# Nanobody variants against an HTH gntR-type domain-containing protein

The target is an HTH gntR-type domain-containing protein from Actinomycetes: MGEIDLDGPEPLFEQVAAAITRRIAAGTYQVGRRIPAVRAIADEFGVSQSTAEAAVRLLRERGLTRATHGRGTFVIAKPEEPAADA

The starting nanobody, numbered sequentially along its chain, is: QLQLQESGPGLVKPSETLSLTCTVSGGSVSSRFYYWGWIRQPPGKGLEWIGHILNGGITSYNPSLENRVTISVDTSKNQFSLKLSSVTAADTAVYYCARKSFYAIPRSADSFDNRGQGTLVTVSS

All structures and binding effects described here are computed predictions, and none has been measured.

## CDR3 and CDR2 beside the target's arginines

What does I105L do in the binder's CDR3? Predicted binding is weaker, so the starting sequence remains the working design. Binder I105 rests against R22 in a target helix, whereas the leucine candidate cannot be placed on the target with confidence. The two side chains have the same size and differ in where they branch, which suggests that shape matters here as well as hydrophobicity.

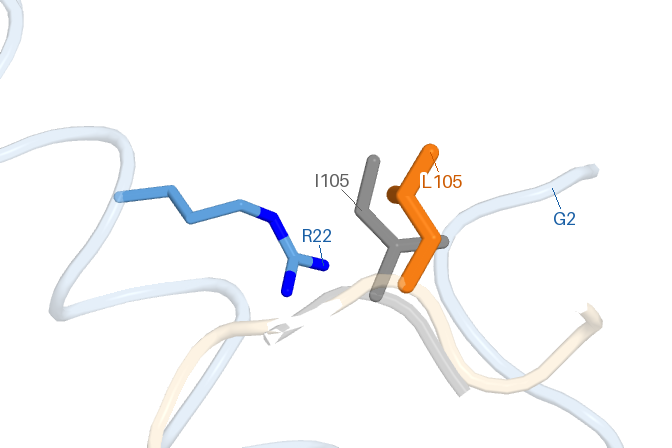
Binder substitution I105L, with the old side chain in gray, the new one in orange and target G2 and R22 in blue. In every panel, a dashed line is a polar contact in that particular model; the discussion ignores those that don't recur across predictions.

How does N55I/I105Y fare, with changes in both CDR2 and CDR3? The modelled interface improves, and this candidate becomes the working design. Binder N55 only grazes target R62, while I55 makes a backbone hydrogen bond to it. Binder Y105 keeps the contact with target R22, although binder Y103 loses target P82. An aromatic ring can offer arginine a broad surface to lie against, but the substitutions arrive together, so neither can take the credit alone.

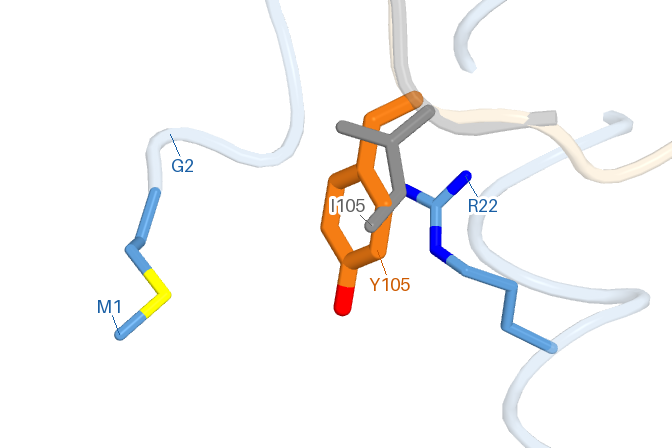
Binder substitution I105Y, shown with target M1, G2 and R22.

What happens when that tyrosine becomes glutamine, in Y105Q? By the model, the candidate is much less likely to bind, and Y105 stays. The tyrosine lies against target R22, but with glutamine there is no reliable arrangement of the complex. Glutamine can still form hydrogen bonds, so the likelier loss is the ring's broad, largely nonpolar face.

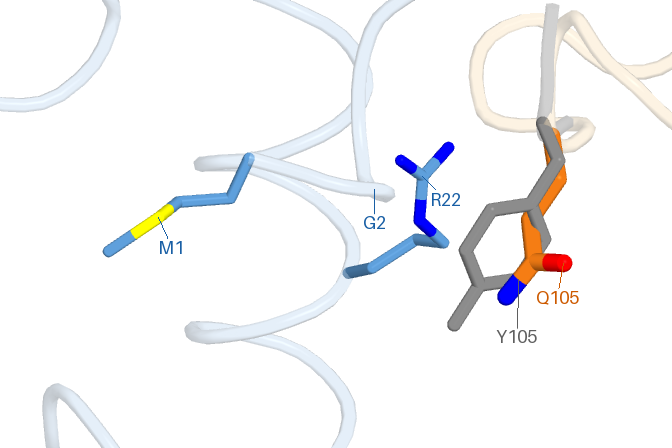
Binder substitution Y105Q, shown with target M1, G2 and R22.

## The CDR1 aromatics and the CDR3 proline

What is the effect of F33R in CDR1? Predicted binding is far weaker, and the working design keeps F33. This phenylalanine sits against target loop residues L64, P79, E80 and E81, with a backbone hydrogen bond to E81. Arginine might seem a good partner for the glutamates, yet the model finds no dependable binding position. Contact with the nonpolar leucine and proline may count for more than charge pairing.

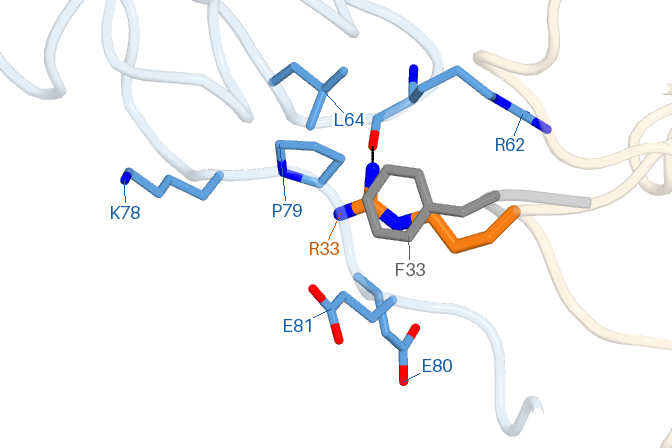
Binder substitution F33R among target R62, L64 and K78 to E81.

How does a smaller, neutral side chain do there, in F33N? The modelled interface deteriorates sharply, and the candidate is set aside. The complex becomes too uncertain to show what replaces the ring's contacts with target L64 and P79 to E81. Since asparagine is uncharged, the shared problem at binder position 33 is probably the loss of a large hydrophobic group.

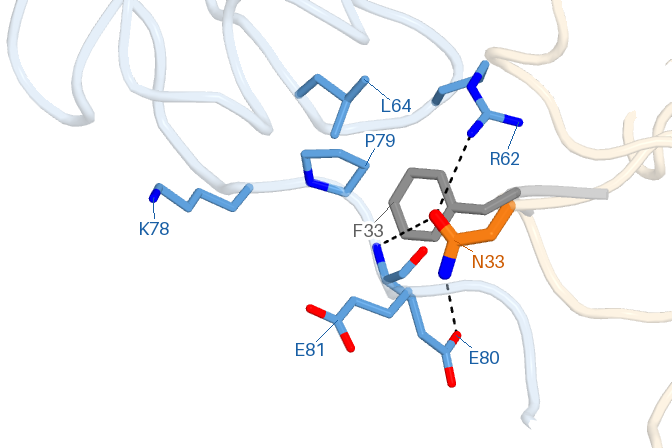
Binder substitution F33N among target R62, L64 and K78 to E81.

What follows from P106K in CDR3? The model makes binding far less likely, so P106 is retained. In the working design, this proline nestles against target E3, I4 and D5 near the N-terminus, and against Q15 in a helix. The lysine candidate has no trustworthy placement, despite those nearby acids. Proline's compact ring restricts the backbone and may hold CDR3 in a shape that fits.

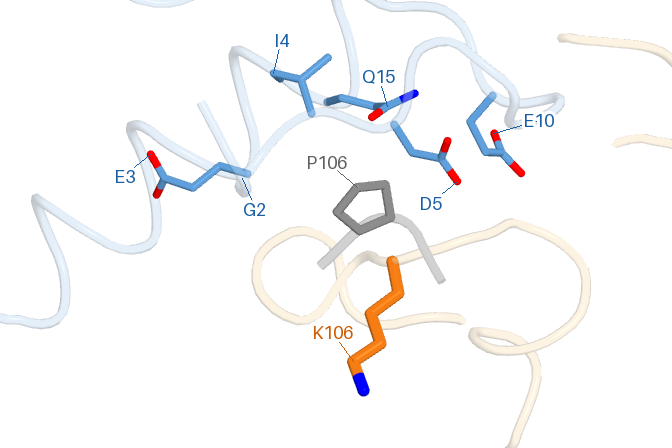
Binder substitution P106K, shown with target G2 to D5, E10 and Q15.

Does Y35N in CDR1 change the prediction? Yes, predicted binding becomes much weaker, and the working design is unchanged. Binder Y35 leans on target E14, a helix residue that also takes hydrogen bonds from binder H52 and S60 in the starting complex. With asparagine, the model cannot settle on a bound structure. The shorter side chain plausibly fails to fill the space beside this glutamate.

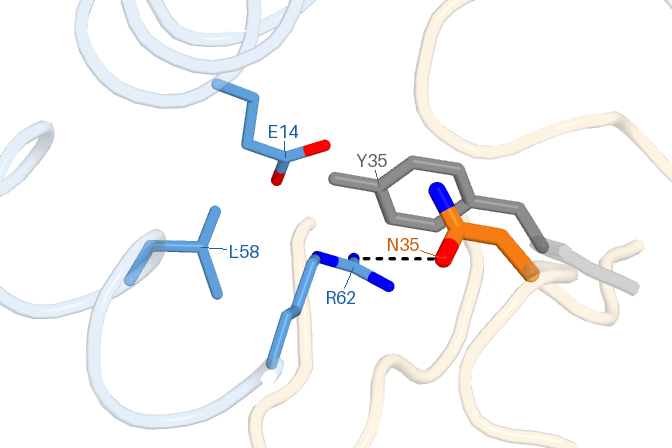
Binder substitution Y35N, shown with target E14, L58 and R62.

## CDR1 and the target's C-terminal tail

What comes of adding a ring earlier in CDR1, with G26Y? The candidate is more likely to bind, by the model, and Y26 joins the working design. Neither glycine nor tyrosine holds a steady contact with the target here. Elsewhere, binder I58 gains contact with target F13, and binder F102 loses contact with target L64. These shifts do not clearly explain the result, though an indirect effect on loop shape is possible.

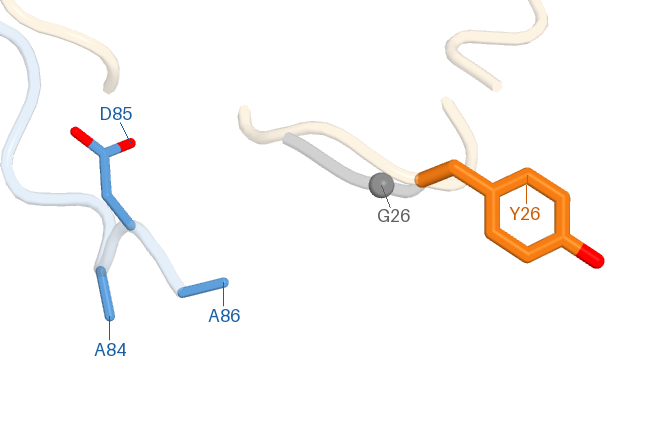
Binder substitution G26Y, shown with target A84, D85 and A86.

And what of S31R, in the same loop? Predicted binding is stronger, and R31 is carried forward. Binder S31 only brushes target E81, whereas the longer arginine rests against target A83. Next door, binder R32 moves its backbone hydrogen bond from target E81 to R62, despite bringing like charges close, and binder F33 gains contact with that same arginine. R31 forms no salt bridge, so the benefit may come from how the whole loop is seated.

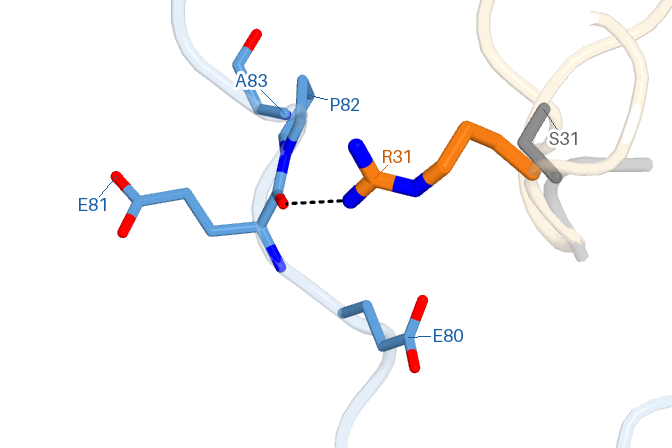
Binder substitution S31R beside target E80, E81, P82 and A83.

## CDR2 and the neighbouring loops

How does CDR2 respond to L54Y? The modelled interface deteriorates greatly, so L54 stays. The leucine lies against target R62, while tyrosine makes no lasting target contact. Binder I55 also loses its backbone hydrogen bond to that arginine, binder F33 loses contact with it, and binder R32 no longer has its charge nearby. The bulkier ring seems to unsettle the whole cluster around target R62.

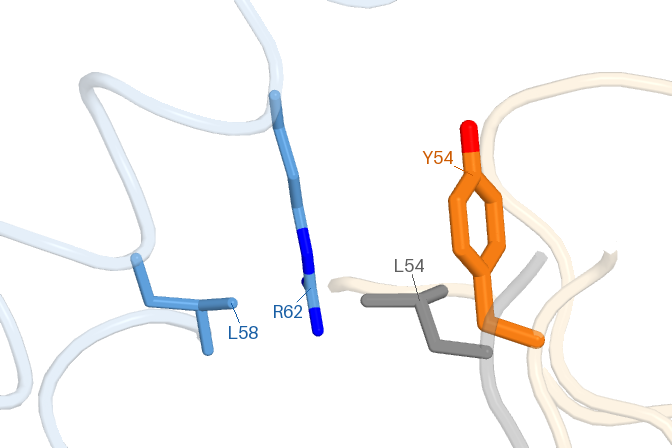
Binder substitution L54Y, shown with target L58 and R62.

What does the pair F33V/I55E do? Predicted binding is far weaker, and neither substitution is kept. Binder F33 now spans target R62, L64 and P79, but valine reaches only target E80. Binder E55 loses the backbone hydrogen bond to target R62 and forms no steady contact, despite its opposite charge. New contacts from binder Y34 to the backbone of target A83, and from binder Y103 to target P82, evidently do not compensate. Either substitution could be responsible.

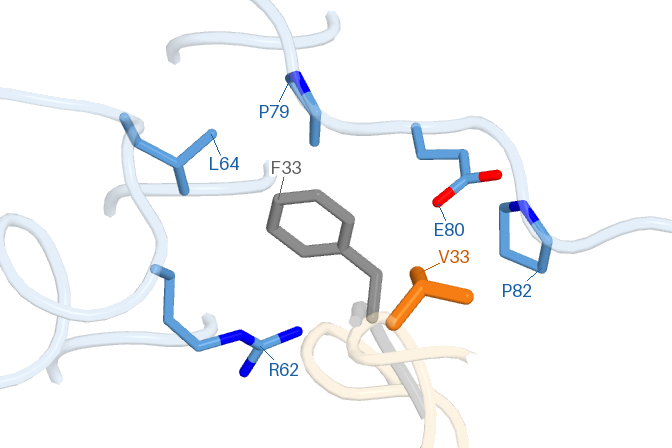
Binder substitution F33V among target R62, L64, P79, E80 and P82.

Where does I55G/Y105R stand against the working design? It is much less likely to bind, by the model, and is dropped. Binder G55 preserves the backbone hydrogen bond to target R62. Binder R105 still touches target R22, but places positive charges together and loses the tyrosine's contact with target E3. Repulsion is a plausible cause, although glycine may also loosen CDR2, and this candidate cannot separate the effects.

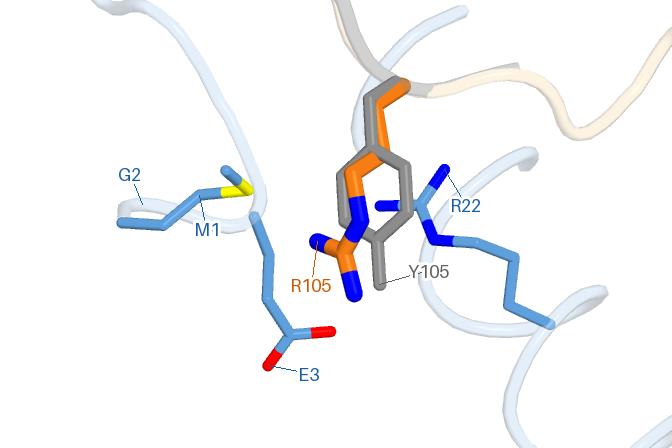
Binder substitution Y105R, shown with target M1, G2, E3 and R22.

What results from shortening side chains in CDR1 and CDR2 with R31N/I58G? The modelled interface deteriorates markedly, leaving R31 and I58 in place. Binder position 31 trades target A83 for D85. The light touch of binder I58 on target E14 and L58 disappears with glycine, and binder F33 loses target R62. That last change suggests a shift in CDR1, but it cannot be assigned to either substitution.

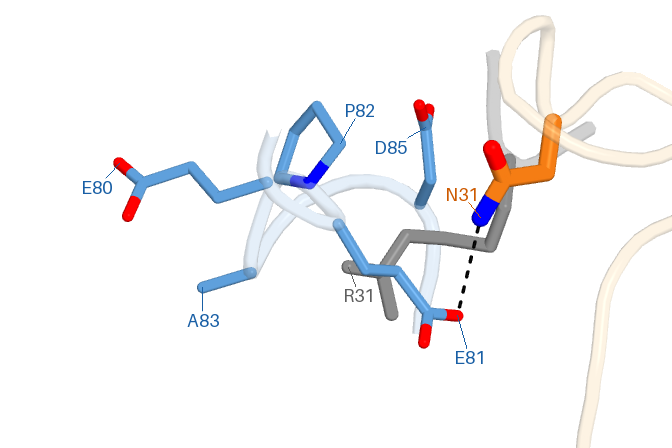
Binder substitution R31N beside target E80 to A83 and D85.

## CDR1 and CDR3 across the target's helices

How does R31H/P106A compare? Predicted binding is much weaker, and the working design stands. Binder H31 has no stable contact to replace the arginine's with target A83. Binder A106 keeps target Q15 but gives up E3, I4 and D5, while binder R32 loses its backbone hydrogen bond to target R62. Both loops shed contacts, so both substitutions may contribute.

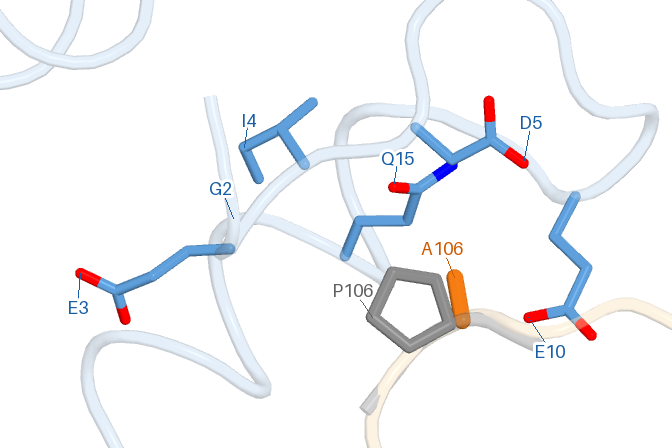
Binder substitution P106A, shown with target G2 to D5, E10 and Q15.

What if one aromatic ring replaces another, as in Y35H? By the model, binding is far less likely, so Y35 remains. The tyrosine sits against target E14, but the histidine candidate yields no convincing complex. Histidine is smaller and more polar than tyrosine. Together with Y35N, this suggests that the position needs tyrosine's reach or surface, and that hydrogen-bonding ability alone is insufficient.

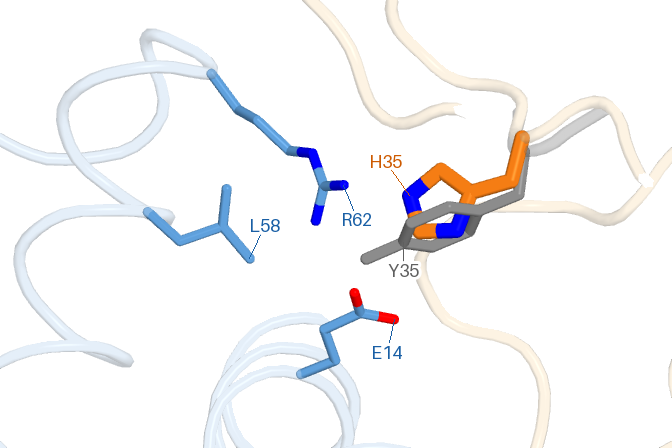
Binder substitution Y35H, shown with target E14, L58 and R62.

What is the outcome of Y26H/F102M? The modelled interface deteriorates substantially, and both substitutions are discarded. Binder H26 just skims target D85, where Y26 has no steady partner. In CDR3, F102 touches target helix residues T21, L58 and R62, while methionine keeps only L58 and R62. A flexible chain may cover this patch less well than a flat ring, but the loss of Y26, favorable on its own, could matter too.

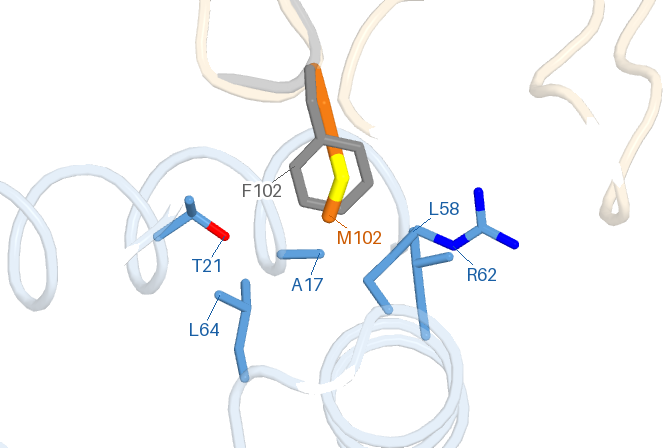
Binder substitution F102M among target A17, T21, L58, R62 and L64.

What does a negative charge in CDR3 bring, through A104D? The candidate has far weaker predicted binding, and A104 is kept. The alanine makes a backbone hydrogen bond to target R22. Aspartate loses it, only grazing target A18 and R22 without forming a salt bridge, and binder P106 slips away from target I4 and D5. The larger, charged side chain probably disturbs a close backbone fit.

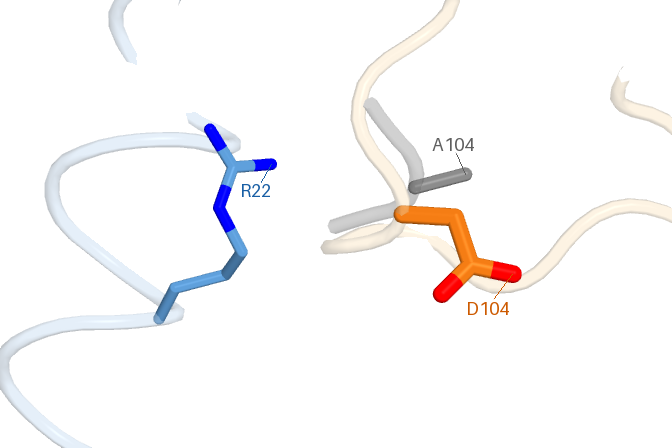
Binder substitution A104D, shown with target R22.

How does a nonpolar replacement for the proline perform, in P106L? The model rates it less likely to bind, and the working design keeps P106. Leucine retains target Q15 but exchanges target E3, I4 and D5 for E10 and E14. The setback is smaller than with lysine, which suggests that nonpolar bulk partly stands in for proline without reproducing its fit against the target's N-terminal segment.

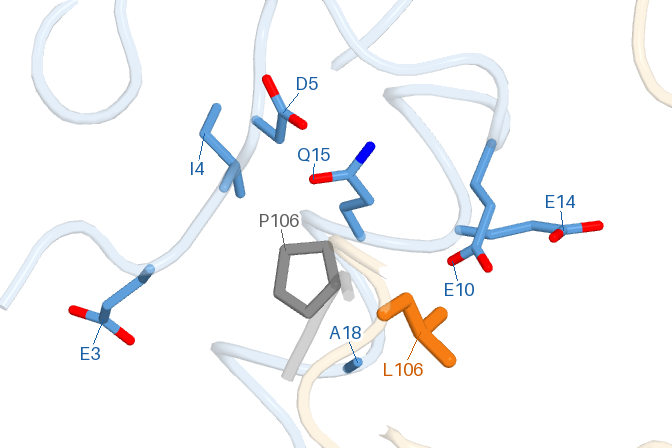
Binder substitution P106L, shown with target E3 to D5, E10, E14, Q15 and A18.

## The whole interface

The best design in the series carries G26Y/S31R/N55I/I105Y. Its predicted binding is far stronger than that of the starting nanobody, and its interface is modelled with confidence.

Its sequence is: QLQLQESGPGLVKPSETLSLTCTVSYGSVSRRFYYWGWIRQPPGKGLEWIGHILIGGITSYNPSLENRVTISVDTSKNQFSLKLSSVTAADTAVYYCARKSFYAYPRSADSFDNRGQGTLVTVSS

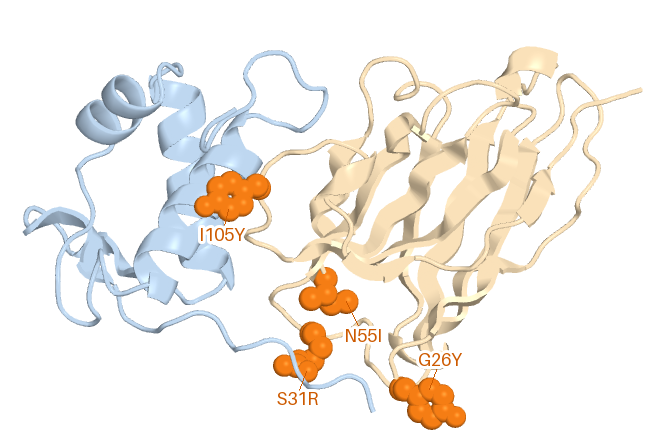
The final complex, with the target in pale blue, the binder in pale orange and the side chains changed by G26Y/S31R/N55I/I105Y as orange spheres.

The predictions favor a binder that surrounds target R22 and R62 with aromatic or hydrophobic side chains and backbone hydrogen bonds. Around target R22, that means binder Y103, a small A104 and an aromatic Y105, followed by P106 against the target's N-terminal segment. Around target R62, it means binder F33, F102 and a moderately sized L54, with backbone hydrogen bonds involving binder R32 and I55. Toward the edge, binder R31 and Y26 are each favored, the latter for reasons the contacts leave open.

At target E14, the model prefers binder Y35 to either smaller replacement. Binder H52 and S60 hydrogen-bond to the same glutamate, binder K100 forms a salt bridge with target E10, and framework residues W49 and P63 meet target P9, though these positions are not varied.

The predictions weigh against small or strongly polar replacements for the binder's rings at 33, 35 and 105, against tyrosine at 54, and against replacing P106. They also discourage adding a charge merely because an opposite one lies nearby: at binder positions 33, 104 and 106, a close-fitting, uncharged side chain is favored.